Fitting an antibody to Helicobacter pylori RecG

How do you grip a surface that mixes oily patches with charges of both signs? This site on RecG, an ATP-dependent DNA helicase from Helicobacter pylori, lies largely on strands where leucine, phenylalanine and tyrosine sit among glutamate, lysine and arginine. A binder has to cover the nonpolar groups without stranding the charged ones away from water or a partner.

The target sequence: MQETDNLLKTLNVKSLLEALLVYTPKGYKDLNLLERFEIGLSGVLEVDILEKRNYAKVLKIFAYSKRFYKNLELVFFNYSAFHHSQFKTGESLFIYGKLEQSSFNQAYIINTPKI

The starting antibody Fv: VH: QVQLVQSGAEVKKPGSSVKVSCKASGGTSNNQRFGWVRQAPGQGLEWVGSVDLLDNDANYARKFQGRVTITADKSSNIAYMELTSLRFEDTAVYYCARFFPDDEDDPHSTFHFGMDVWGQGTTVTVSS VL: QSALTQPPSASGSPGQSVTISCTGTYNDPGMMDFLSWYQQHAGKVPKLMIFEVSKRASGVPDRFSGSKSGNTASLTVSGLQAEDEADYYCSSLVSPKVTIVFGGGTKLTVL

A model of the two together, with the target as the first chain:
Amino acid sequence: MQETDNLLKTLNVKSLLEALLVYTPKGYKDLNLLERFEIGLSGVLEVDILEKRNYAKVLKIFAYSKRFYKNLELVFFNYSAFHHSQFKTGESLFIYGKLEQSSFNQAYIINTPKI
Amino acid sequence: QVQLVQSGAEVKKPGSSVKVSCKASGGTSNNQRFGWVRQAPGQGLEWVGSVDLLDNDANYARKFQGRVTITADKSSNIAYMELTSLRFEDTAVYYCARFFPDDEDDPHSTFHFGMDVWGQGTTVTVSS
Amino acid sequence: QSALTQPPSASGSPGQSVTISCTGTYNDPGMMDFLSWYQQHAGKVPKLMIFEVSKRASGVPDRFSGSKSGNTASLTVSGLQAEDEADYYCSSLVSPKVTIVFGGGTKLTVL
Repeated sequence: MQETDNLLKTLNVKSLLEALLVYTPKGYKDLNLLERFEIGLSGVLEVDILEKRNYAKVLKIFAYSKRFYKNLELVFFNYSAFHHSQFKTGESLFIYGKLEQSSFNQAYIINTPKI
Repeated sequence: QVQLVQSGAEVKKPGSSVKVSCKASGGTSNNQRFGWVRQAPGQGLEWVGSVDLLDNDANYARKFQGRVTITADKSSNIAYMELTSLRFEDTAVYYCARFFPDDEDDPHSTFHFGMDVWGQGTTVTVSS
Repeated sequence: QSALTQPPSASGSPGQSVTISCTGTYNDPGMMDFLSWYQQHAGKVPKLMIFEVSKRASGVPDRFSGSKSGNTASLTVSGLQAEDEADYYCSSLVSPKVTIVFGGGTKLTVL
């Protein structure tokens, strides 16, 4: 049990089932996992939800990647109450999107990530 | 100007529950999170948890998980913290606090992780 | 097992500078970007002094400054004055379940 938990932390996943879904043999590169924290790359990323805020017509989700030790903002321009309910502070989830950097505040962002 | 006014002091027996309220006045932001911090006599500050005013998204410190419920009533602008199964060591002053305001009308605005307005504190005493 | 470690006390004479450290024990250096400092005089409510490592809260004198190197944040109080005698707490977000934690506090004495 303890050894399994340590392995899951090393692989940055919550469970063995998630590990199988993320790190399957053959075709691993085709799973679109974000390989590096580098502007312009796209991929799947697990994030911890820090906070959520509405700004005019924008929903921002403040998130943290434990795998990369990086904070980022998930930005939604056409959001609904469903999006707001999907993000619970203190919870983790997997997203897919392209890593960008805001020219306004230099934050790392992912615009309209898929869940 | 935002002010946080908390409910009055409480004396409780072990095993009972307490519910502390925190009313915010002077603000009308939908982007409001309330935090709860306690301080036992002669001790430091201890995080209890927080709640988002809009949808009651609550987050609890691990120590209190299962014994605390933090809620908010958007219509009255009141946050609540309820602590159950009280123990002698739960004797403390319980503070509510507001996280930094942001500009809801600016799409480039951001959240700041700091509690800039604090309530006066509510003393909860657990004694037999 | 606090995730933020502070010295229990610090002291300095009027006019001197004092630095109070806050070290994260968990391996979350990005979370330390959210570190804040609170001042609490005896019998008073806490007051936010510094947020996001180095940003001063409104009304806080510029003799209070914050910095971070790696996993250690520092609060520096320069030009020490008698009214700076108080307890100082650092606070930050921590993992794995995202939550806020306070350091144990540092009692600053002005000699």

Binder residues carry H: for the heavy chain or L: for the light chain, numbered sequentially along each, and target residues have no prefix. Every structure and every change in binding here is computed, not measured.

At the start, the heavy chain reaches target residues Glu51 through Tyr55, along with Phe62, His84 and Thr89, while the light chain covers Leu50, Tyr64 and Asn71. Each round mutates the template, meaning the best design so far.

Round 1. What do H:Asp102Glu and L:Phe34Tyr do to binding? Prediction: They leave it about unchanged. The longer acid in CDR-H3 keeps the salt bridge to Arg53 and the hydrogen bond to Tyr55. In CDR-L1, tyrosine rests on Leu50 and Asn71 just as phenylalanine does. Both swaps preserve the existing chemistry, and neither is kept.

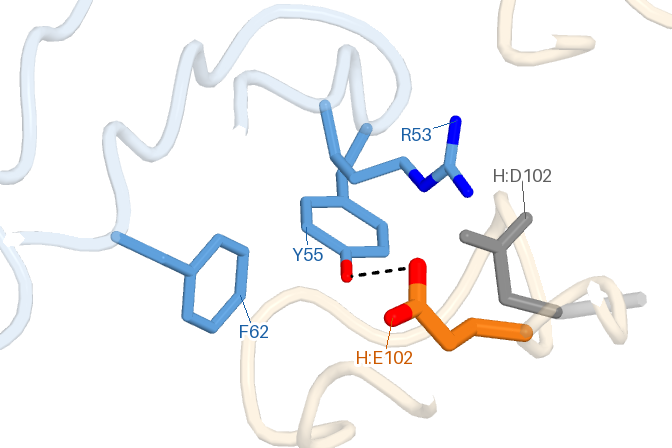
H:Asp102Glu beside Arg53, Tyr55 and Phe62, with the old side chain gray, the new one orange and target residues blue. Each close-up shows one of several predicted models, with close polar atoms joined by dashes; only those that persist from model to model count as bonds in the text.

Round 2. Up, down or flat: binding after H:Phe111Met, L:Tyr26Lys and L:Met31Arg? Prediction: Down. Methionine in CDR-H3 retains the ring's contacts with Glu51, Arg53 and Phe62, and L:Arg31 adds a salt bridge to Asp48. Light position 26 has no lasting contact either way. The contacts do not explain the loss, and the template stands.

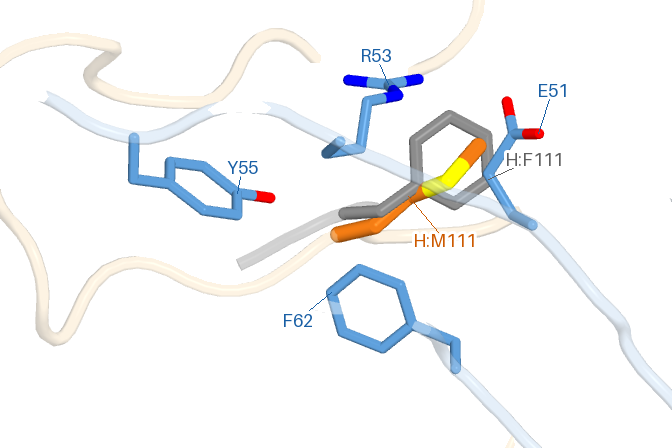
H:Phe111Met among Glu51, Arg53, Tyr55 and Phe62.

Round 3. With H:Asn31Ser and H:Asp55Val, how would the binder fare? Prediction: Likely worse than the template, which stays. The shorter serine in CDR-H1 loses contact with Arg53 and Asn54, including a hydrogen bond to the Asn54 backbone. Valine in CDR-H2 still touches His84 but cannot hydrogen-bond to it or pair with Lys52. Either loss of polar contacts could be responsible.

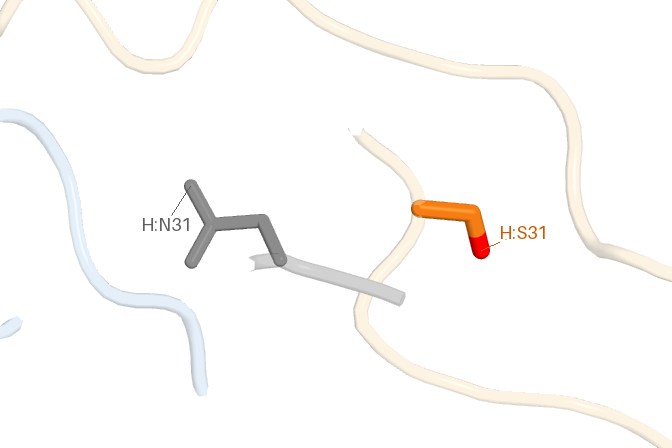
H:Asn31Ser, with the old binder superimposed on the new pose.

Round 4. How do H:Asp106Leu and H:Pro107Ile affect binding? Prediction: They make little difference. Two CDR-H3 positions that only graze the target now settle against it, leucine along Arg53 to Tyr55 and Lys60, isoleucine on Val58, Phe77 and Phe104. Meanwhile H:Asn31 lets go of Arg53 and Asn54, which may cancel the gain. Neither mutation is retained.

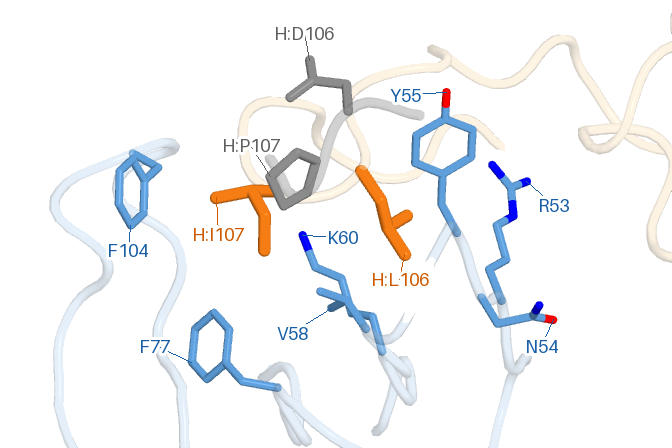
H:Asp106Leu and H:Pro107Ile with Arg53, Tyr55, Val58, Lys60, Phe77 and Phe104.

Round 5. Is binding up, down or flat after H:Gln32Asn, H:Thr110Ser and H:Phe111Tyr? Prediction: Down. Serine gives up threonine's packing on Phe62, tyrosine no longer lies against Arg53, and both positions lose their backbone hydrogen bonds to Tyr55. Heavy position 32 remains peripheral. CDR-H3 seems to shift unfavorably, though no single mutation can be blamed, and all are dropped.

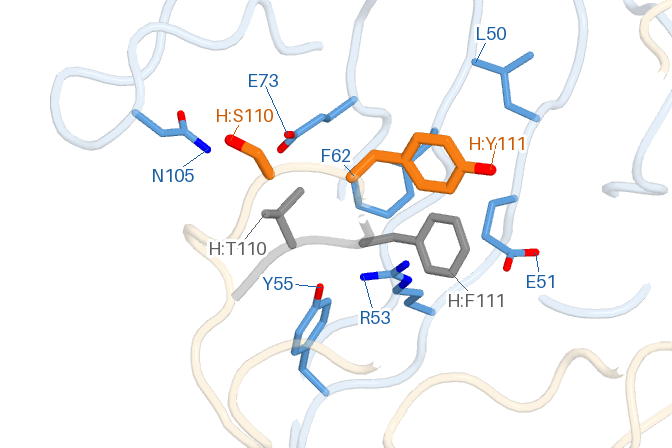
H:Phe111Tyr and H:Thr110Ser near Glu51, Arg53, Tyr55, Phe62 and Asn105.

Round 6. Were the binder to carry L:Met31Arg alone, how would it compare? Prediction: Likely on par, so the template holds. Arginine keeps methionine's contact with Tyr64 and again pairs with Asp48, perhaps earning only enough to repay the cost of shedding water. The decline in round 2 therefore probably involves the other mutations there.

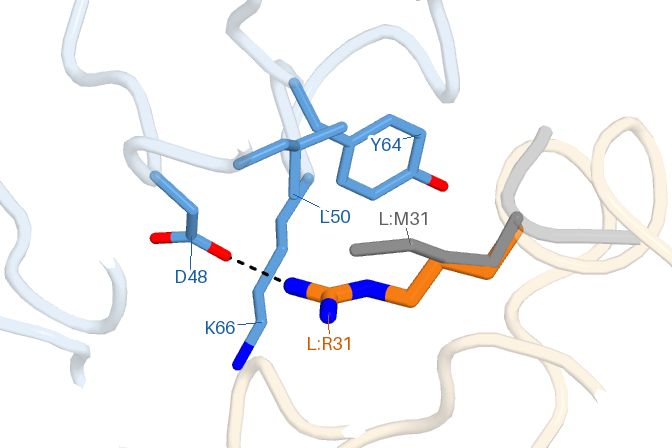
L:Met31Arg with Asp48, Leu50, Tyr64 and Lys66.

Round 7. What do H:Leu54Phe, H:Phe111Leu and L:Gly30Ser do to binding? Prediction: They leave it much the same. Heavy position 54 still leans on His84, while H:Leu111 keeps Glu51 and Phe62 but trades Arg53 for Leu50. Serine adds contact with Tyr64 and a hydrogen bond to the Tyr69 backbone. CDR-H3 loses hydrogen bonds to Tyr55, Ala56 and Lys60, possibly offsetting those additions. Nothing carries forward.

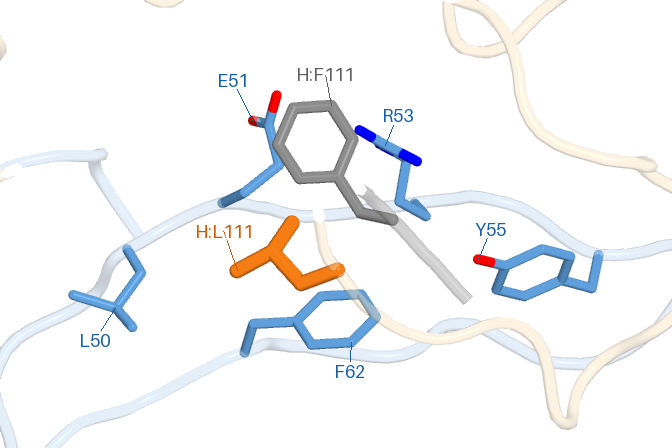
H:Phe111Leu amid Leu50, Glu51, Arg53, Tyr55 and Phe62.

Round 8. Up, down or flat: binding with H:Asp105Thr, H:Ser109Asp and L:Asp33Asn? Prediction: Flat. H:Asp109 stays against Tyr55 but loses the backbone hydrogen bond to Lys60, and its charge finds no salt bridge. The other two positions have at most glancing contacts. Some neighboring CDR-H3 packing also slips, at little apparent cost, and the template is unchanged.

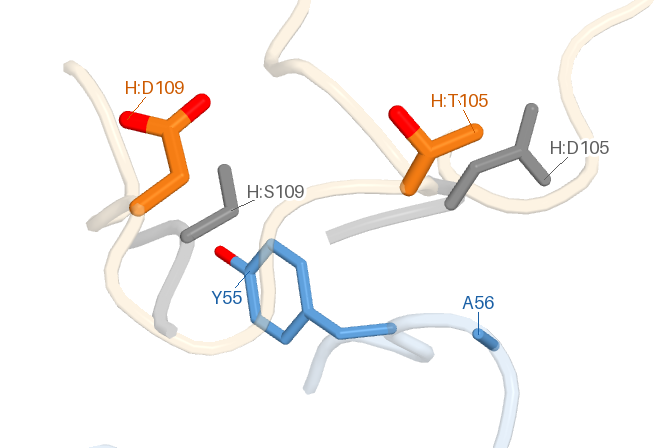
H:Ser109Asp and H:Asp105Thr with Tyr55 and Ala56.

Round 9. How would a binder with H:Thr28Ser, L:Met32Leu and L:Pro96Arg fare? Prediction: Likely better, and it becomes the template. Arginine in CDR-L3 reaches Tyr64, which proline does not, and its long chain and flat charged tip suit an aromatic face. Elsewhere H:Phe111 gains Lys60 and Glu73, while CDR-H3 gives up backbone hydrogen bonds to Tyr55. The other two mutated positions stay off the target but could shape their loops, so the credit belongs to the set.

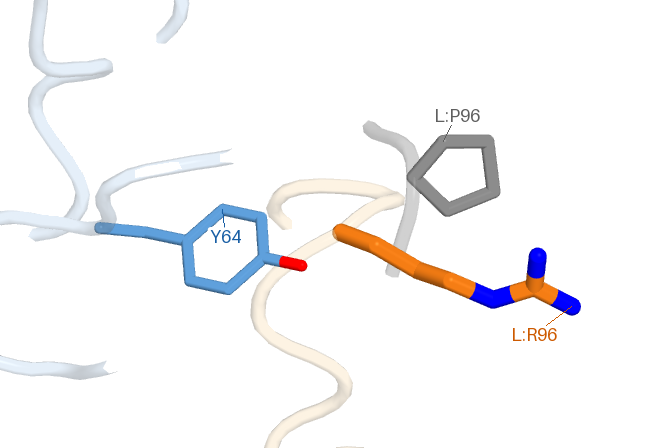
L:Pro96Arg beside Tyr64, with the old binder superimposed on the new pose.

Round 10. What happens to binding with H:Arg33Val, L:Pro29Val and L:Met31Phe? Prediction: It is severely impaired, and the set is discarded. No reliable bound arrangement emerges, so the new contacts are unknown. In the template, H:Arg33 pairs with Glu51 and hydrogen-bonds to Thr89, L:Pro29 nestles against Tyr64 and Tyr69 through Asn71, and L:Met31 has no stable contact. Losing the charge or proline's rigidity is a plausible cause.

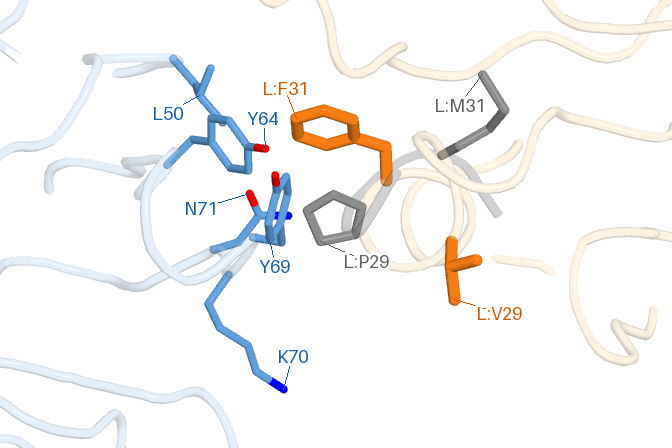
L:Pro29Val and L:Met31Phe overlaid on the earlier design's pose, with Leu50, Tyr64, Tyr69, Lys70 and Asn71.

Round 11. Does binding go up, go down or stay flat after H:Phe99Arg and L:Leu93Phe? Prediction: Up, and both join the template. Where H:Phe99 merely brushes Arg53, arginine forms a salt bridge with Glu51, apparently taking over from H:Arg33, which loses its own. L:Phe93 sits on Leu50, whereas leucine sits on Phe62. A better placed charge or a better nonpolar fit may outweigh the loss of the bridge between H:Asp102 and Arg53.

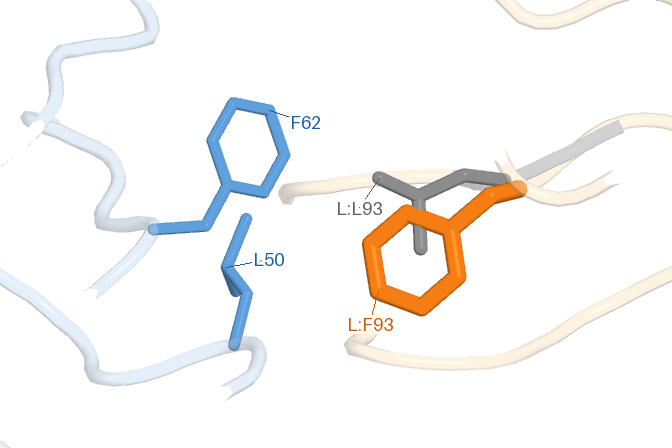
L:Leu93Phe with Leu50 and Phe62.

Round 12. Were the binder to carry H:Phe111Thr, how would it fare? Prediction: Likely level with the template, which keeps phenylalanine. The ring spans Glu51, Arg53, Lys60, Ile61, Phe62 and Glu73, while threonine touches only Phe62. The salt bridge from H:Asp102 to Arg53 returns and may compensate. A broad footprint does not necessarily make a side chain indispensable.

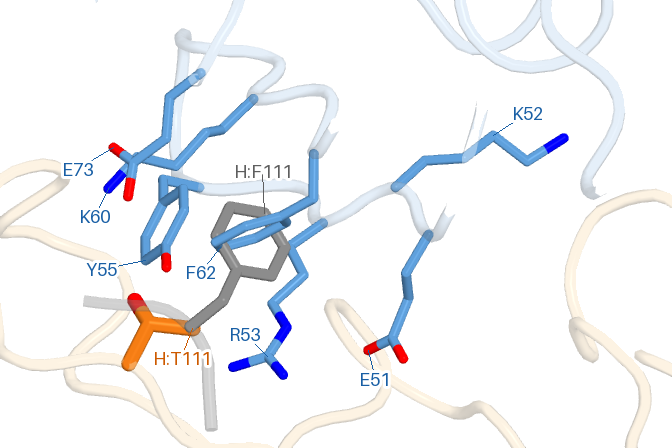
H:Phe111Thr with Glu51, Arg53, Lys60, Phe62 and Glu73.

Round 13. What do H:Asp52Thr, H:Phe111Tyr and L:Ser95Ile do to binding? Prediction: They weaken it greatly, and none is kept. Tyrosine retains only Phe62 from the old ring's footprint. Isoleucine keeps Tyr64 and adds Leu50 but cannot make serine's hydrogen bond to Asn71, and heavy position 52 loses its faint touch on Lys52 and His84. Since threonine at heavy 111 sheds the same packing harmlessly, that loss alone is an unlikely explanation.

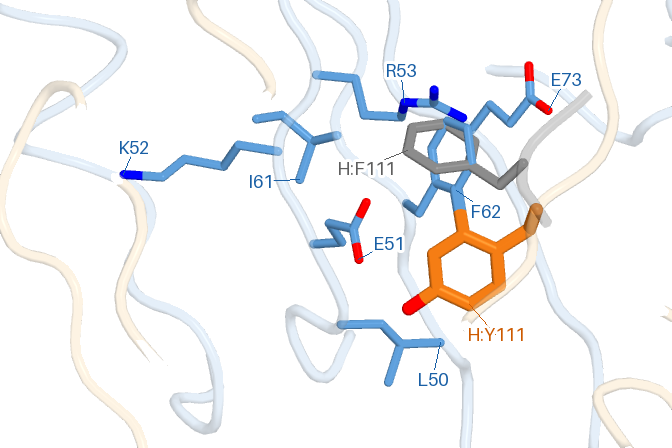
H:Phe111Tyr with Leu50, Glu51, Arg53, Ile61, Phe62 and Glu73.

Round 14. Up, down or flat: binding after H:Leu54Tyr and L:Phe93Leu? Prediction: Flat, so the template remains. Tyrosine takes leucine's place against His84, and the restored L:Leu93 touches Phe62 as well as Leu50. This hints that H:Phe99Arg matters more in round 11, although the accompanying tyrosine prevents a clean test.

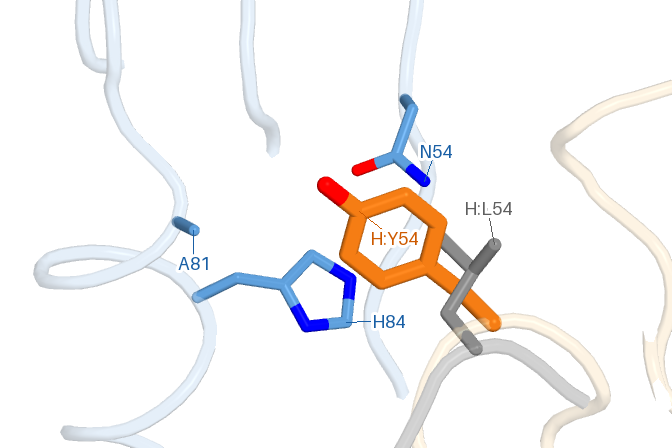
H:Leu54Tyr near Asn54, Ala81 and His84.

Round 15. How would the binder compare if it carried H:His112Thr? Prediction: Likely better than the template, and the mutation is adopted. Both residues only skim Arg53, and H:Asp55 loses its packing on His84, so the contacts offer no explanation. A smaller, branched side chain might favor a useful CDR-H3 shape, but that is conjecture.

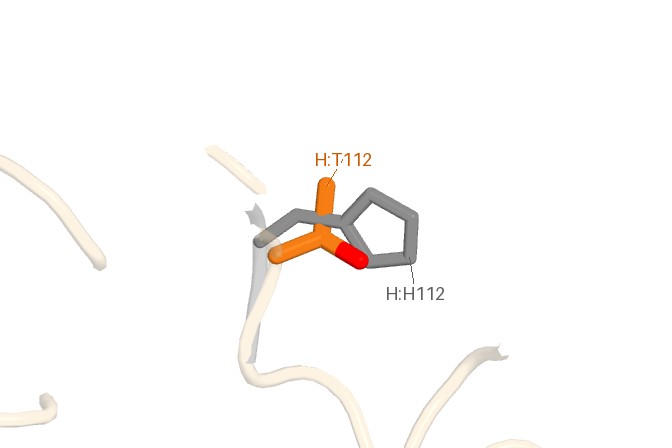
A close view of H:His112Thr.

The round 15 design is the best overall and is predicted to bind far better than the start, with a confidently modelled interface. It carries H:Thr28Ser, H:Phe99Arg, H:His112Thr, L:Met32Leu, L:Leu93Phe and L:Pro96Arg.

The final sequence: VH: QVQLVQSGAEVKKPGSSVKVSCKASGGSSNNQRFGWVRQAPGQGLEWVGSVDLLDNDANYARKFQGRVTITADKSSNIAYMELTSLRFEDTAVYYCARRFPDDEDDPHSTFTFGMDVWGQGTTVTVSS VL: QSALTQPPSASGSPGQSVTISCTGTYNDPGMLDFLSWYQQHAGKVPKLMIFEVSKRASGVPDRFSGSKSGNTASLTVSGLQAEDEADYYCSSFVSRKVTIVFGGGTKLTVL

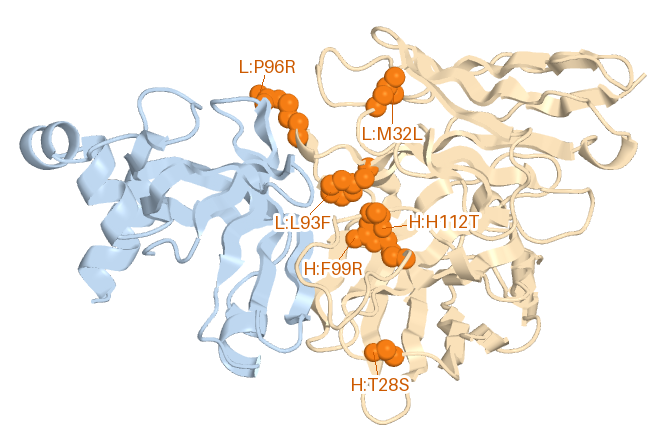
The final complex, with the target pale blue, the binder pale orange and side chains that differ from the start as orange spheres.

What does this target want? The predictions favor heavy-chain charges matched to one target strand: H:Arg99 for Glu51, H:Asp55 and H:Asp57 for Lys52, and H:Asp102 for Arg53, with the amide of H:Asn31 bonding to the Asn54 backbone. Alongside, they favor nonpolar cover for Phe62 from H:Phe111, H:Phe113 and L:Phe34, and for Leu50 from L:Phe93 and L:Val98. L:Arg96 and L:Pro29 lie against the Tyr64 and Tyr69 patch, while L:Ser95 offers Asn71 a small polar partner. Threonine at heavy 112 is the only predicted gain traced to a single mutation.

The predictions discourage replacing H:Arg33, H:Asp55 or L:Ser95 with branched hydrophobic residues, and putting tyrosine or methionine at heavy 111 even though threonine is tolerated there. Each of those warnings comes from mutations made in groups. An extra salt bridge to Asp48 or more hydrophobic bulk at heavy 106 and 107 brings no expected benefit, so adding contacts is not enough on its own.